Designing a nanobody against an Eggerthella DUF2442 domain-containing protein

Target sequence: MRQELLENCLVVGPKPSEPHVVAVSAEDSRHLLLEYETGERKRFDASPWFKGEFFSRLGDAEYFQRVRVIDGGMAVGWPEGQDIGPEDLYDLGVPVQ

Starting nanobody, numbered sequentially along the chain: QVQLQESGGGLVQPGGSLRLSCSASGSTGSIRVMGWYRQALGKQRELVANISDKGRIYYIDSVKGRFTISRDNAKNMVYLQMNSLKPEDTAVYFCNAVVKRRRTGGINDEYWGQGTQVTVSS

Backbone model:
Amino acid sequence: MRQELLENCLVVGPKPSEPHVVAVSAEDSRHLLLEYETGERKRFDASPWFKGEFFSRLGDAEYFQRVRVIDGGMAVGWPEGQDIGPEDLYDLGVPVQ
Amino acid sequence: QVQLQESGGGLVQPGGSLRLSCSASGSTGSIRVMGWYRQALGKQRELVANISDKGRIYYIDSVKGRFTISRDNAKNMVYLQMNSLKPEDTAVYFCNAVVKRRRTGGINDEYWGQGTQVTVSS
């Protein structure tokens, strides 16, 4: 069987690797500013993640500001263990200068 | 779908120990975080400890140094070793798992067990 689409993902050879995040900060109570190893900078709206008993914690502005780069730049995360992965960050981040 | 089953609760005296276990079954390949919450009578459920699939750990201050969380990714198990138990630790303890899909757009599934009672009393 060829590698087919699984759970609505495209089936190709090895999954493409997003560039690593080298810096992150909270711009406000819902947006992150991301800097990538490539020099790319992106603004990311994290508010869609503010749901569920675990993740709604991110809606607290003081807590939201505690974001850091984790997993060697593959993700960003918060102290209690919430994280946002590389596909979402890169695909949904809006380029900025 | 993920099903969670807790075990190891019971009645112990102050200063005693218990080890909670939680087994995850079903579509477990995407579990990113597992952990424990607790709910005392008449209170909101609160986070106790979490552990990520990469081994990052968080504890609330009131259990640091007394509780140890660990995880066996191959078996999809999470454990909570609870030492030096106090009456204030009395609660129903819930196992929790957070699943991420690759292109989530903010949709992360959170699953819960039925809970196991821990009672610390003389």

All structures and binding outcomes here come from computed models, not from measurements.

1. What does K54H/T104Y do to the starting design? It makes a far poorer predicted binder. In the parent sequence, Lys54 in CDR2 rests against target Asp71, and Thr104 in CDR3 hydrogen-bonds to target Asp88. A bulky tyrosine may not fit there, but the variant has no reliable pose, and neither substitution can be singled out.

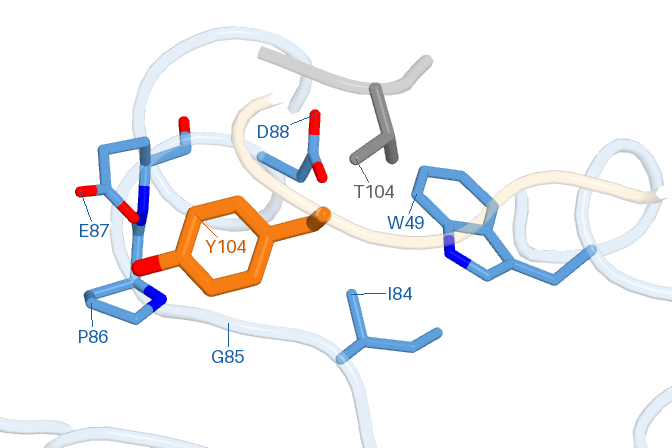
T104Y overlaid on the parent's pose near target Glu87 and Asp88, with the old side chain gray, the new one orange and target residues blue. Dashes in these pictures mark polar contacts in a single prediction; the discussion ignores those that don't recur across predictions.

2. How does Y58D in CDR2 fare? The variant is a far poorer predicted binder, with no dependable pose. Tyr58 lies against target Pro79 and Glu80. Aspartate probably fails to cover the proline while bringing negative charge close to the glutamate.

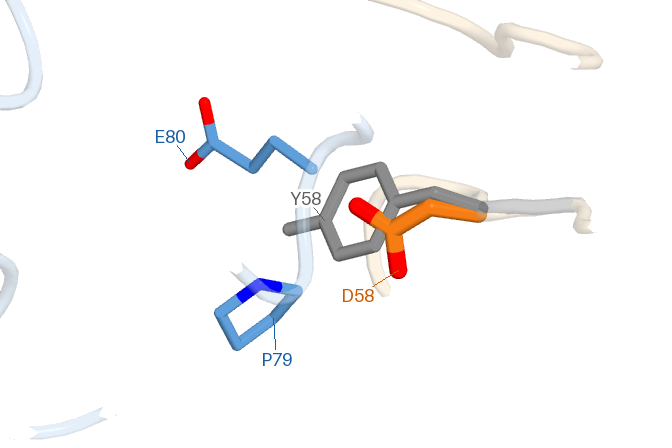
Y58D overlaid on the parent's pose, beside target Pro79 and Glu80.

3. What comes of Y58F/E110R? Again, a far poorer predicted binder that cannot be placed confidently. Phenylalanine keeps the ring at 58, whereas arginine reverses the charge of CDR3's Glu110, which hydrogen-bonds to the backbone of target Glu53, Phe54 and Phe55. That reversal is the likelier cause, though the lost tyrosine hydroxyl may also matter.

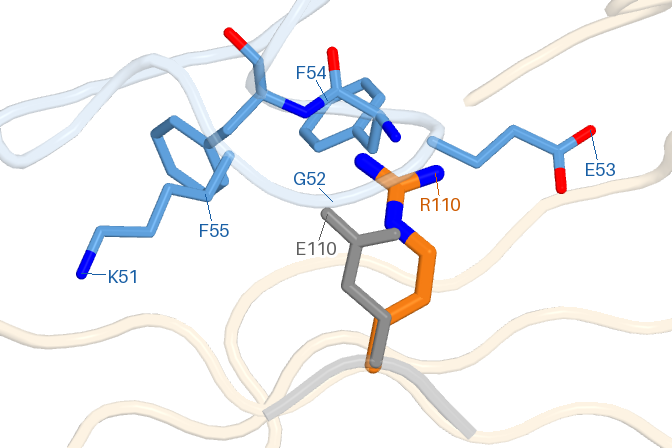
E110R overlaid on the parent's pose, near target Glu53, Phe54 and Phe55.

4. What happens with N50G/Y58G in CDR2? This variant is a far poorer predicted binder and lacks a trustworthy pose. Asn50 hydrogen-bonds to the backbone of target Glu80, and Tyr58 covers the same loop. Removing both side chains presumably leaves that loop little to hold.

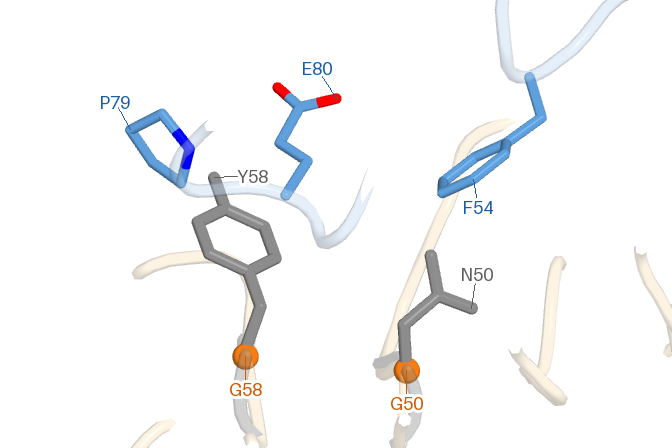
N50G/Y58G overlaid on the parent's pose, near target Pro79 and Glu80.

5. How does N50M/G105N compare with the parent sequence? It is a poorer predicted binder. Met50 trades the hydrogen bond for packing against target Phe54, Glu80 and Gly81. In CDR3, Asn105 only grazes the target, and the bonds from Gly105 and Thr104 to target Asp88 disappear. New contacts, including a salt bridge from binder Lys100 to that aspartate, apparently do not compensate.

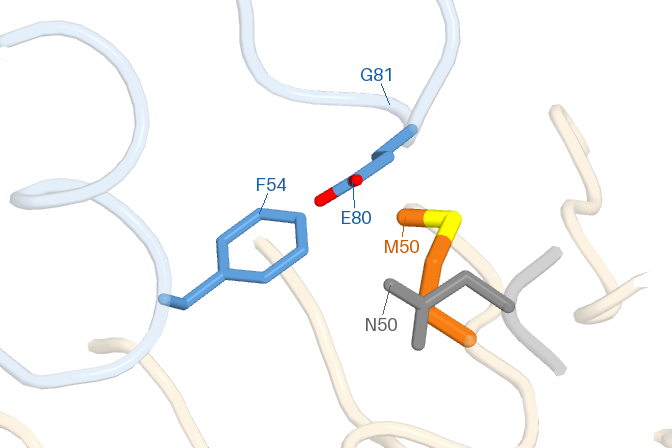
N50M beside target Phe54, Glu80 and Gly81.

6. Where does G105R/E110F leave the design? The result is a far poorer predicted binder, without a credible pose. Phenylalanine cannot reproduce Glu110's hydrogen bonds, and arginine may disturb the backbone bond from Gly105 to target Asp88. Either could be responsible.

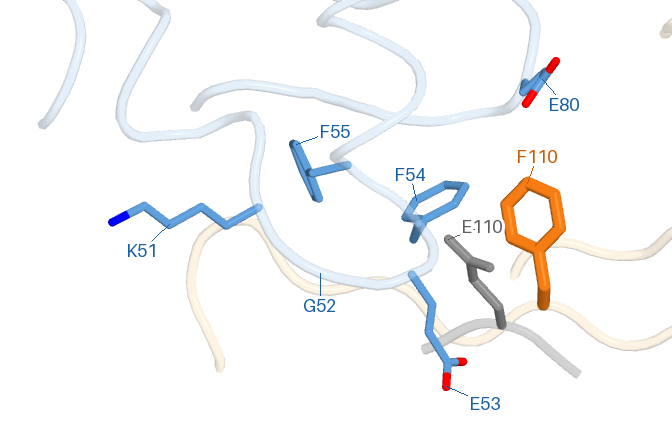
E110F near target Glu53, Phe54 and Phe55.

7. What about E110L alone? It gives a far poorer predicted binder. Leu110 touches target Glu53 and Phe54 but makes no hydrogen bonds to their backbone. The pose shifts, and binder Thr104 and Gly105 release target Asp88 as other CDR3 contacts form. This suggests that Glu110's carboxylate anchors the nanobody in a way hydrophobic contact cannot.

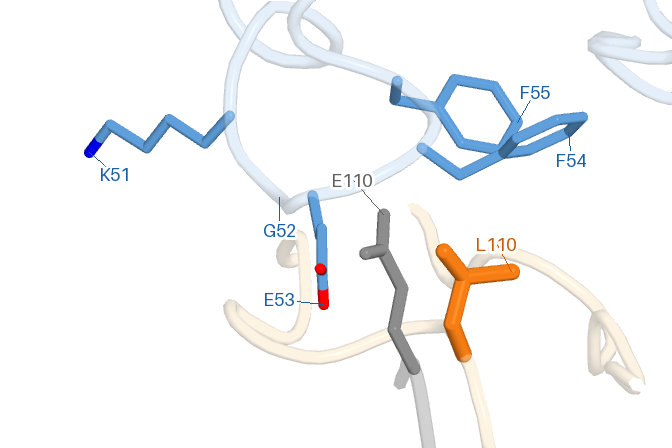
E110L beside target Glu53, Phe54 and Phe55.

8. What is the effect of K100R in CDR3? The variant is a better predicted binder and becomes the parent sequence. Lys100 has no steady contact, while Arg100 brushes target Asp83, Gly85, Pro86 and Glu87. Binder Arg103 also meets target Glu87, though binder Lys54 eases away from target Asp71. Arginine's reach may help, but such light contacts explain the gain only partly.

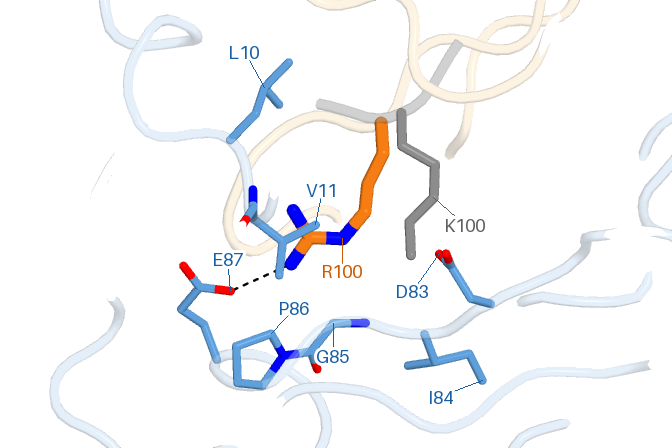
K100R near target Asp83, Gly85, Pro86 and Glu87.

9. Does S27D in CDR1 change anything? It is an equally good predicted binder, near enough, and is not kept. Neither serine nor aspartate steadily touches the target, which probably explains the tolerance. Binder Arg100 settles against target Gly85 without evident benefit.

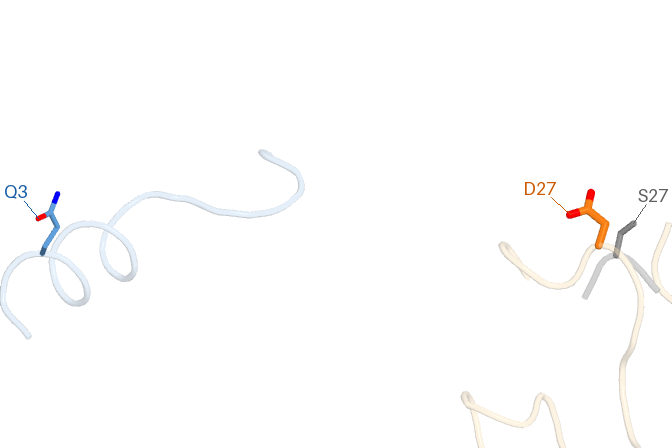
S27D with target Gln3.

10. How does D53G/R101L turn out? It is a far poorer predicted binder. Position 53 in CDR2 has no steady contact before or after, and CDR3 loses only Arg101's faint touch on target Leu10. The contacts do not explain so large a drop; altered loop shape is one possibility.

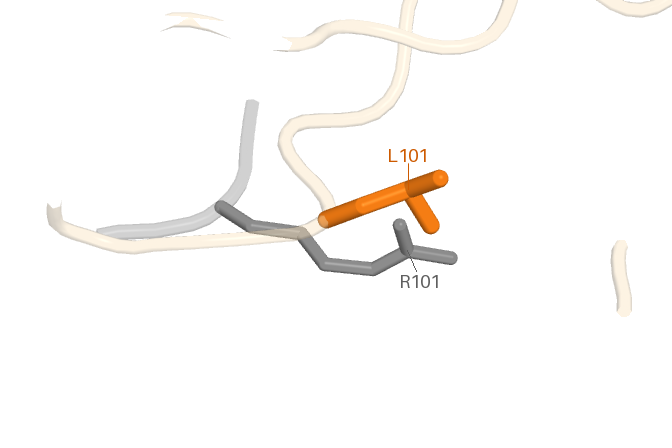
R101L, with the old binder overlaid on the new pose and no target residue close enough to draw.

11. What does Y58M do? It yields a far poorer predicted binder. Met58 still reaches target Glu80 but loses Pro79. Aromatic rings stack well on proline, and a flexible hydrophobic chain seems an inadequate replacement.

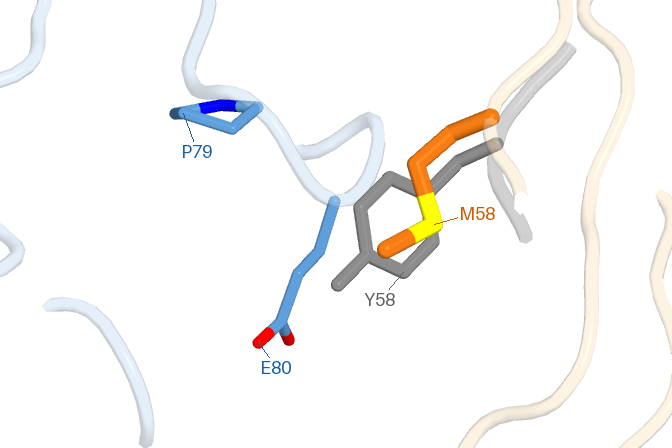
Y58M beside target Pro79 and Glu80.

12. What follows from R56K/E110D, which preserves both charges? The variant is a poorer predicted binder, and its pose shifts. In CDR2, Lys56 loses Arg56's salt bridges to target Asp71 and Asp83 yet stays near the like-charged target Arg68. The shorter Asp110 bonds to the backbone of target Glu53 and Phe54 but misses Phe55. Salt bridges from binder Arg102 and Arg103 also vanish. Reach and shape appear to matter beyond charge, at one position or both.

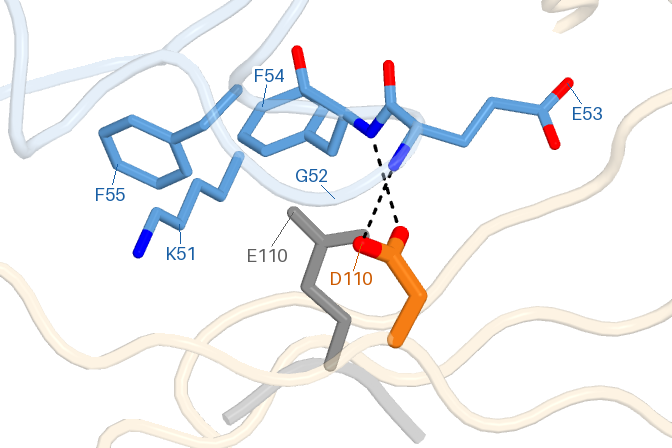
E110D beside target Glu53, Phe54 and Phe55.

13. How does R101Y/R102Y in CDR3 perform? A poorer predicted binder results. Tyr101 has no steady contact, and Tyr102 lies against target Glu87 without the salt bridge Arg102 makes. Losing positive charge near this acidic residue is a plausible cause, although the substitutions are not tested separately.

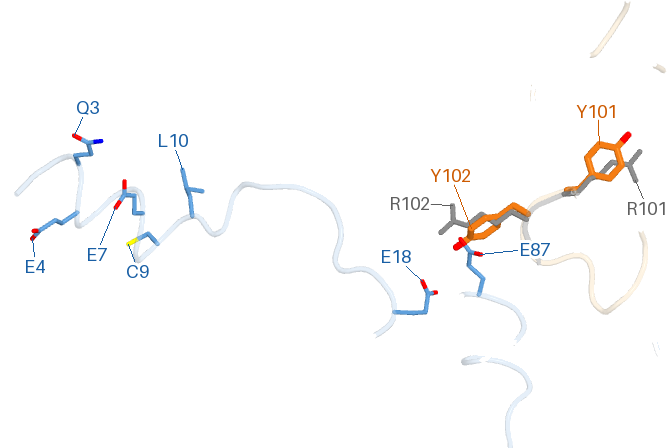
R101Y/R102Y with target residues including Leu10 and Glu87.

14. And S27G/R100M? This is neither a better nor a poorer predicted binder, so the parent sequence stays. Position 27 remains out of contact. Met100 exchanges arginine's light contacts for packing on target Phe55, while binder Val33 and Lys54 meet target Phe54 and Asp71, respectively. Positive charge at 100 therefore seems dispensable here.

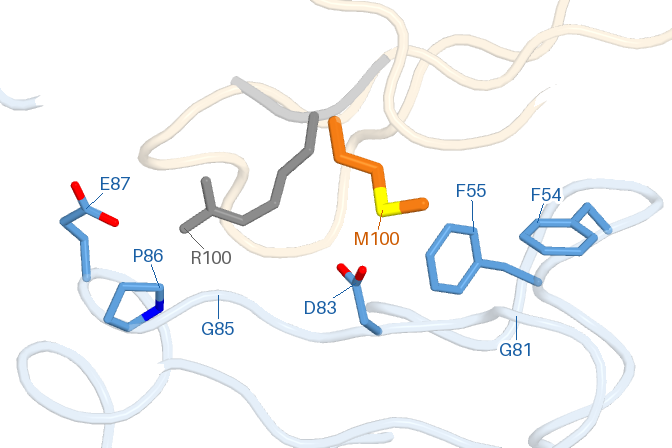
R100M near target Phe55, Asp83 and Glu87.

15. What happens when CDR2 carries R56K/Y58R? The variant is a far poorer predicted binder, with no convincing pose. It removes both the arginine that bridges target Asp71 and Asp83 and the ring covering target Pro79. Any attraction between Arg58 and target Glu80 appears insufficient to make up for them.

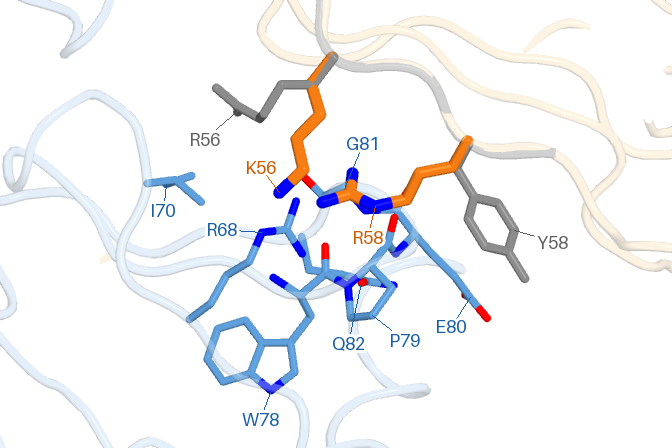
R56K/Y58R overlaid on the parent's pose, near target Arg68, Pro79 and Glu80.

16. Does K54L make a difference? It is a comparable predicted binder and is not carried forward. Lys54 only skims target Asp71, whereas Leu54 sits against it. The lysine's charge apparently contributes little at this spot.

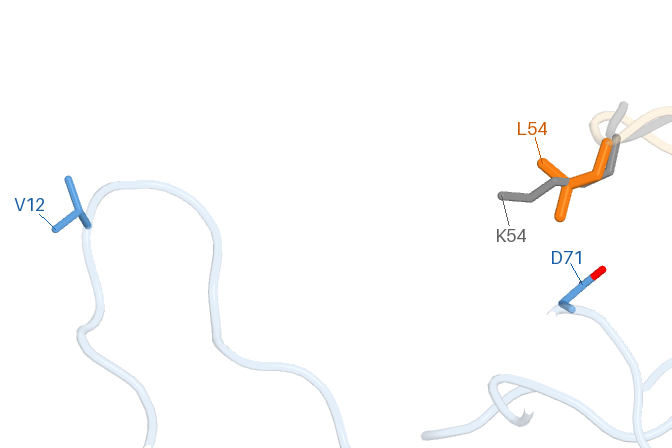
K54L with target Val12 and Asp71.

17. What does I107G/Y111F in CDR3 bring? A better predicted binder, which becomes the parent sequence. Neither original residue steadily contacts the target; Gly107 now grazes target Pro48 and Trp49, while Phe111 stays clear. The pose shifts, bringing binder Tyr37, Lys54 and Arg100 against target Phe54, Asp71 and Asp88, respectively. Binder Leu47 leaves target Glu80, and binder Arg102 leaves target Glu87. Glycine may let the loop settle differently, but the credit cannot be divided.

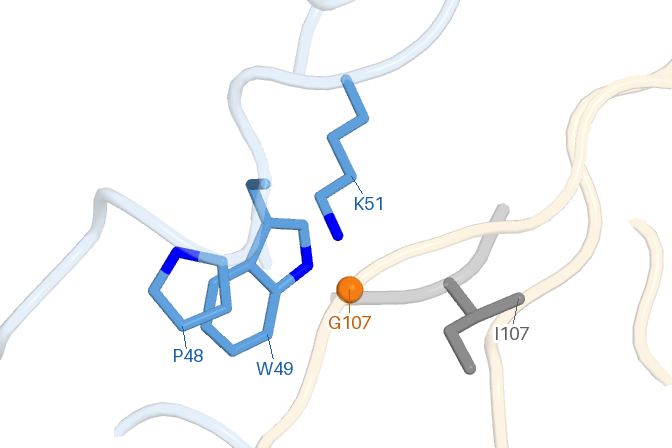
I107G near target Pro48, Trp49 and Lys51.

18. How does S30G/V33I in CDR1 fare? It is a better predicted binder and is kept. Position 30 has no steady contact either way. Val33 only brushes the target, whereas the larger Ile33 nestles against target Phe54 and Phe55, although binder Arg100 loses a salt bridge to target Glu87. Fuller hydrophobic packing is a likely explanation, but Gly30 may contribute.

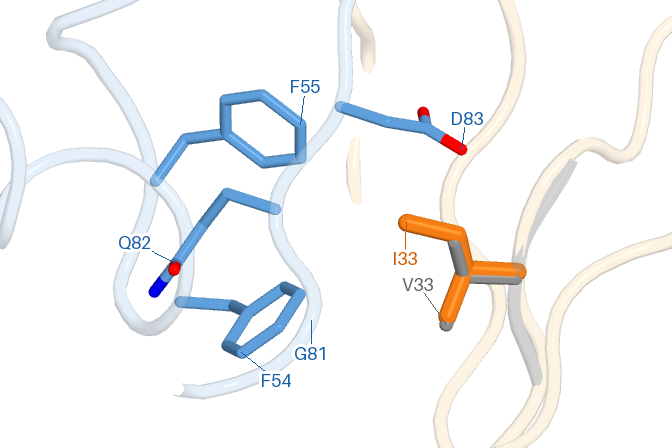
V33I beside target Phe54 and Phe55.

This last variant is the best overall. Carrying S30G/V33I/K100R/I107G/Y111F, it is a far better predicted binder than the starting design, with a confidently modelled interface.

Final sequence: QVQLQESGGGLVQPGGSLRLSCSASGSTGGIRIMGWYRQALGKQRELVANISDKGRIYYIDSVKGRFTISRDNAKNMVYLQMNSLKPEDTAVYFCNAVVRRRRTGGGNDEFWGQGTQVTVSS

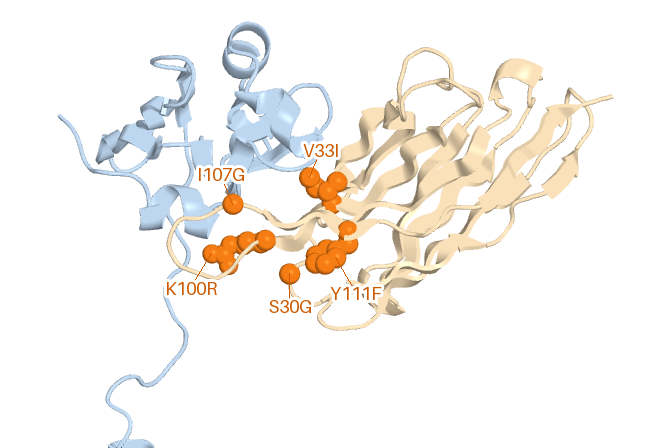
The final complex, with the target pale blue, the binder pale orange and side chains that differ from the start as orange spheres.

What does this target want from a binder? The predictions favor glutamate at binder position 110, bonding to the backbone of target Glu53, Phe54 and Phe55, and tyrosine at 58, covering target Pro79 and Glu80 while binder Asn50 bonds to that loop. The two target phenylalanines are covered by binder Ile33, Tyr37, Val98 and Asn108, and seem to welcome hydrophobic packing. In the final model, binder arginines meet the target's acidic residues: Arg32 with Asp83, Arg45 with Glu53, Arg56 with Asp71 and Asp83, and Arg100 with Asp88.

Binder positions 27, 54 and 100 tolerate some change. The predictions argue against replacing Glu110 or Tyr58, since every variant that does so is a poorer predicted binder. They also advise caution with Asn50, Arg56, Arg101 and the bulk of residues 104 and 105, although these are only changed alongside other positions.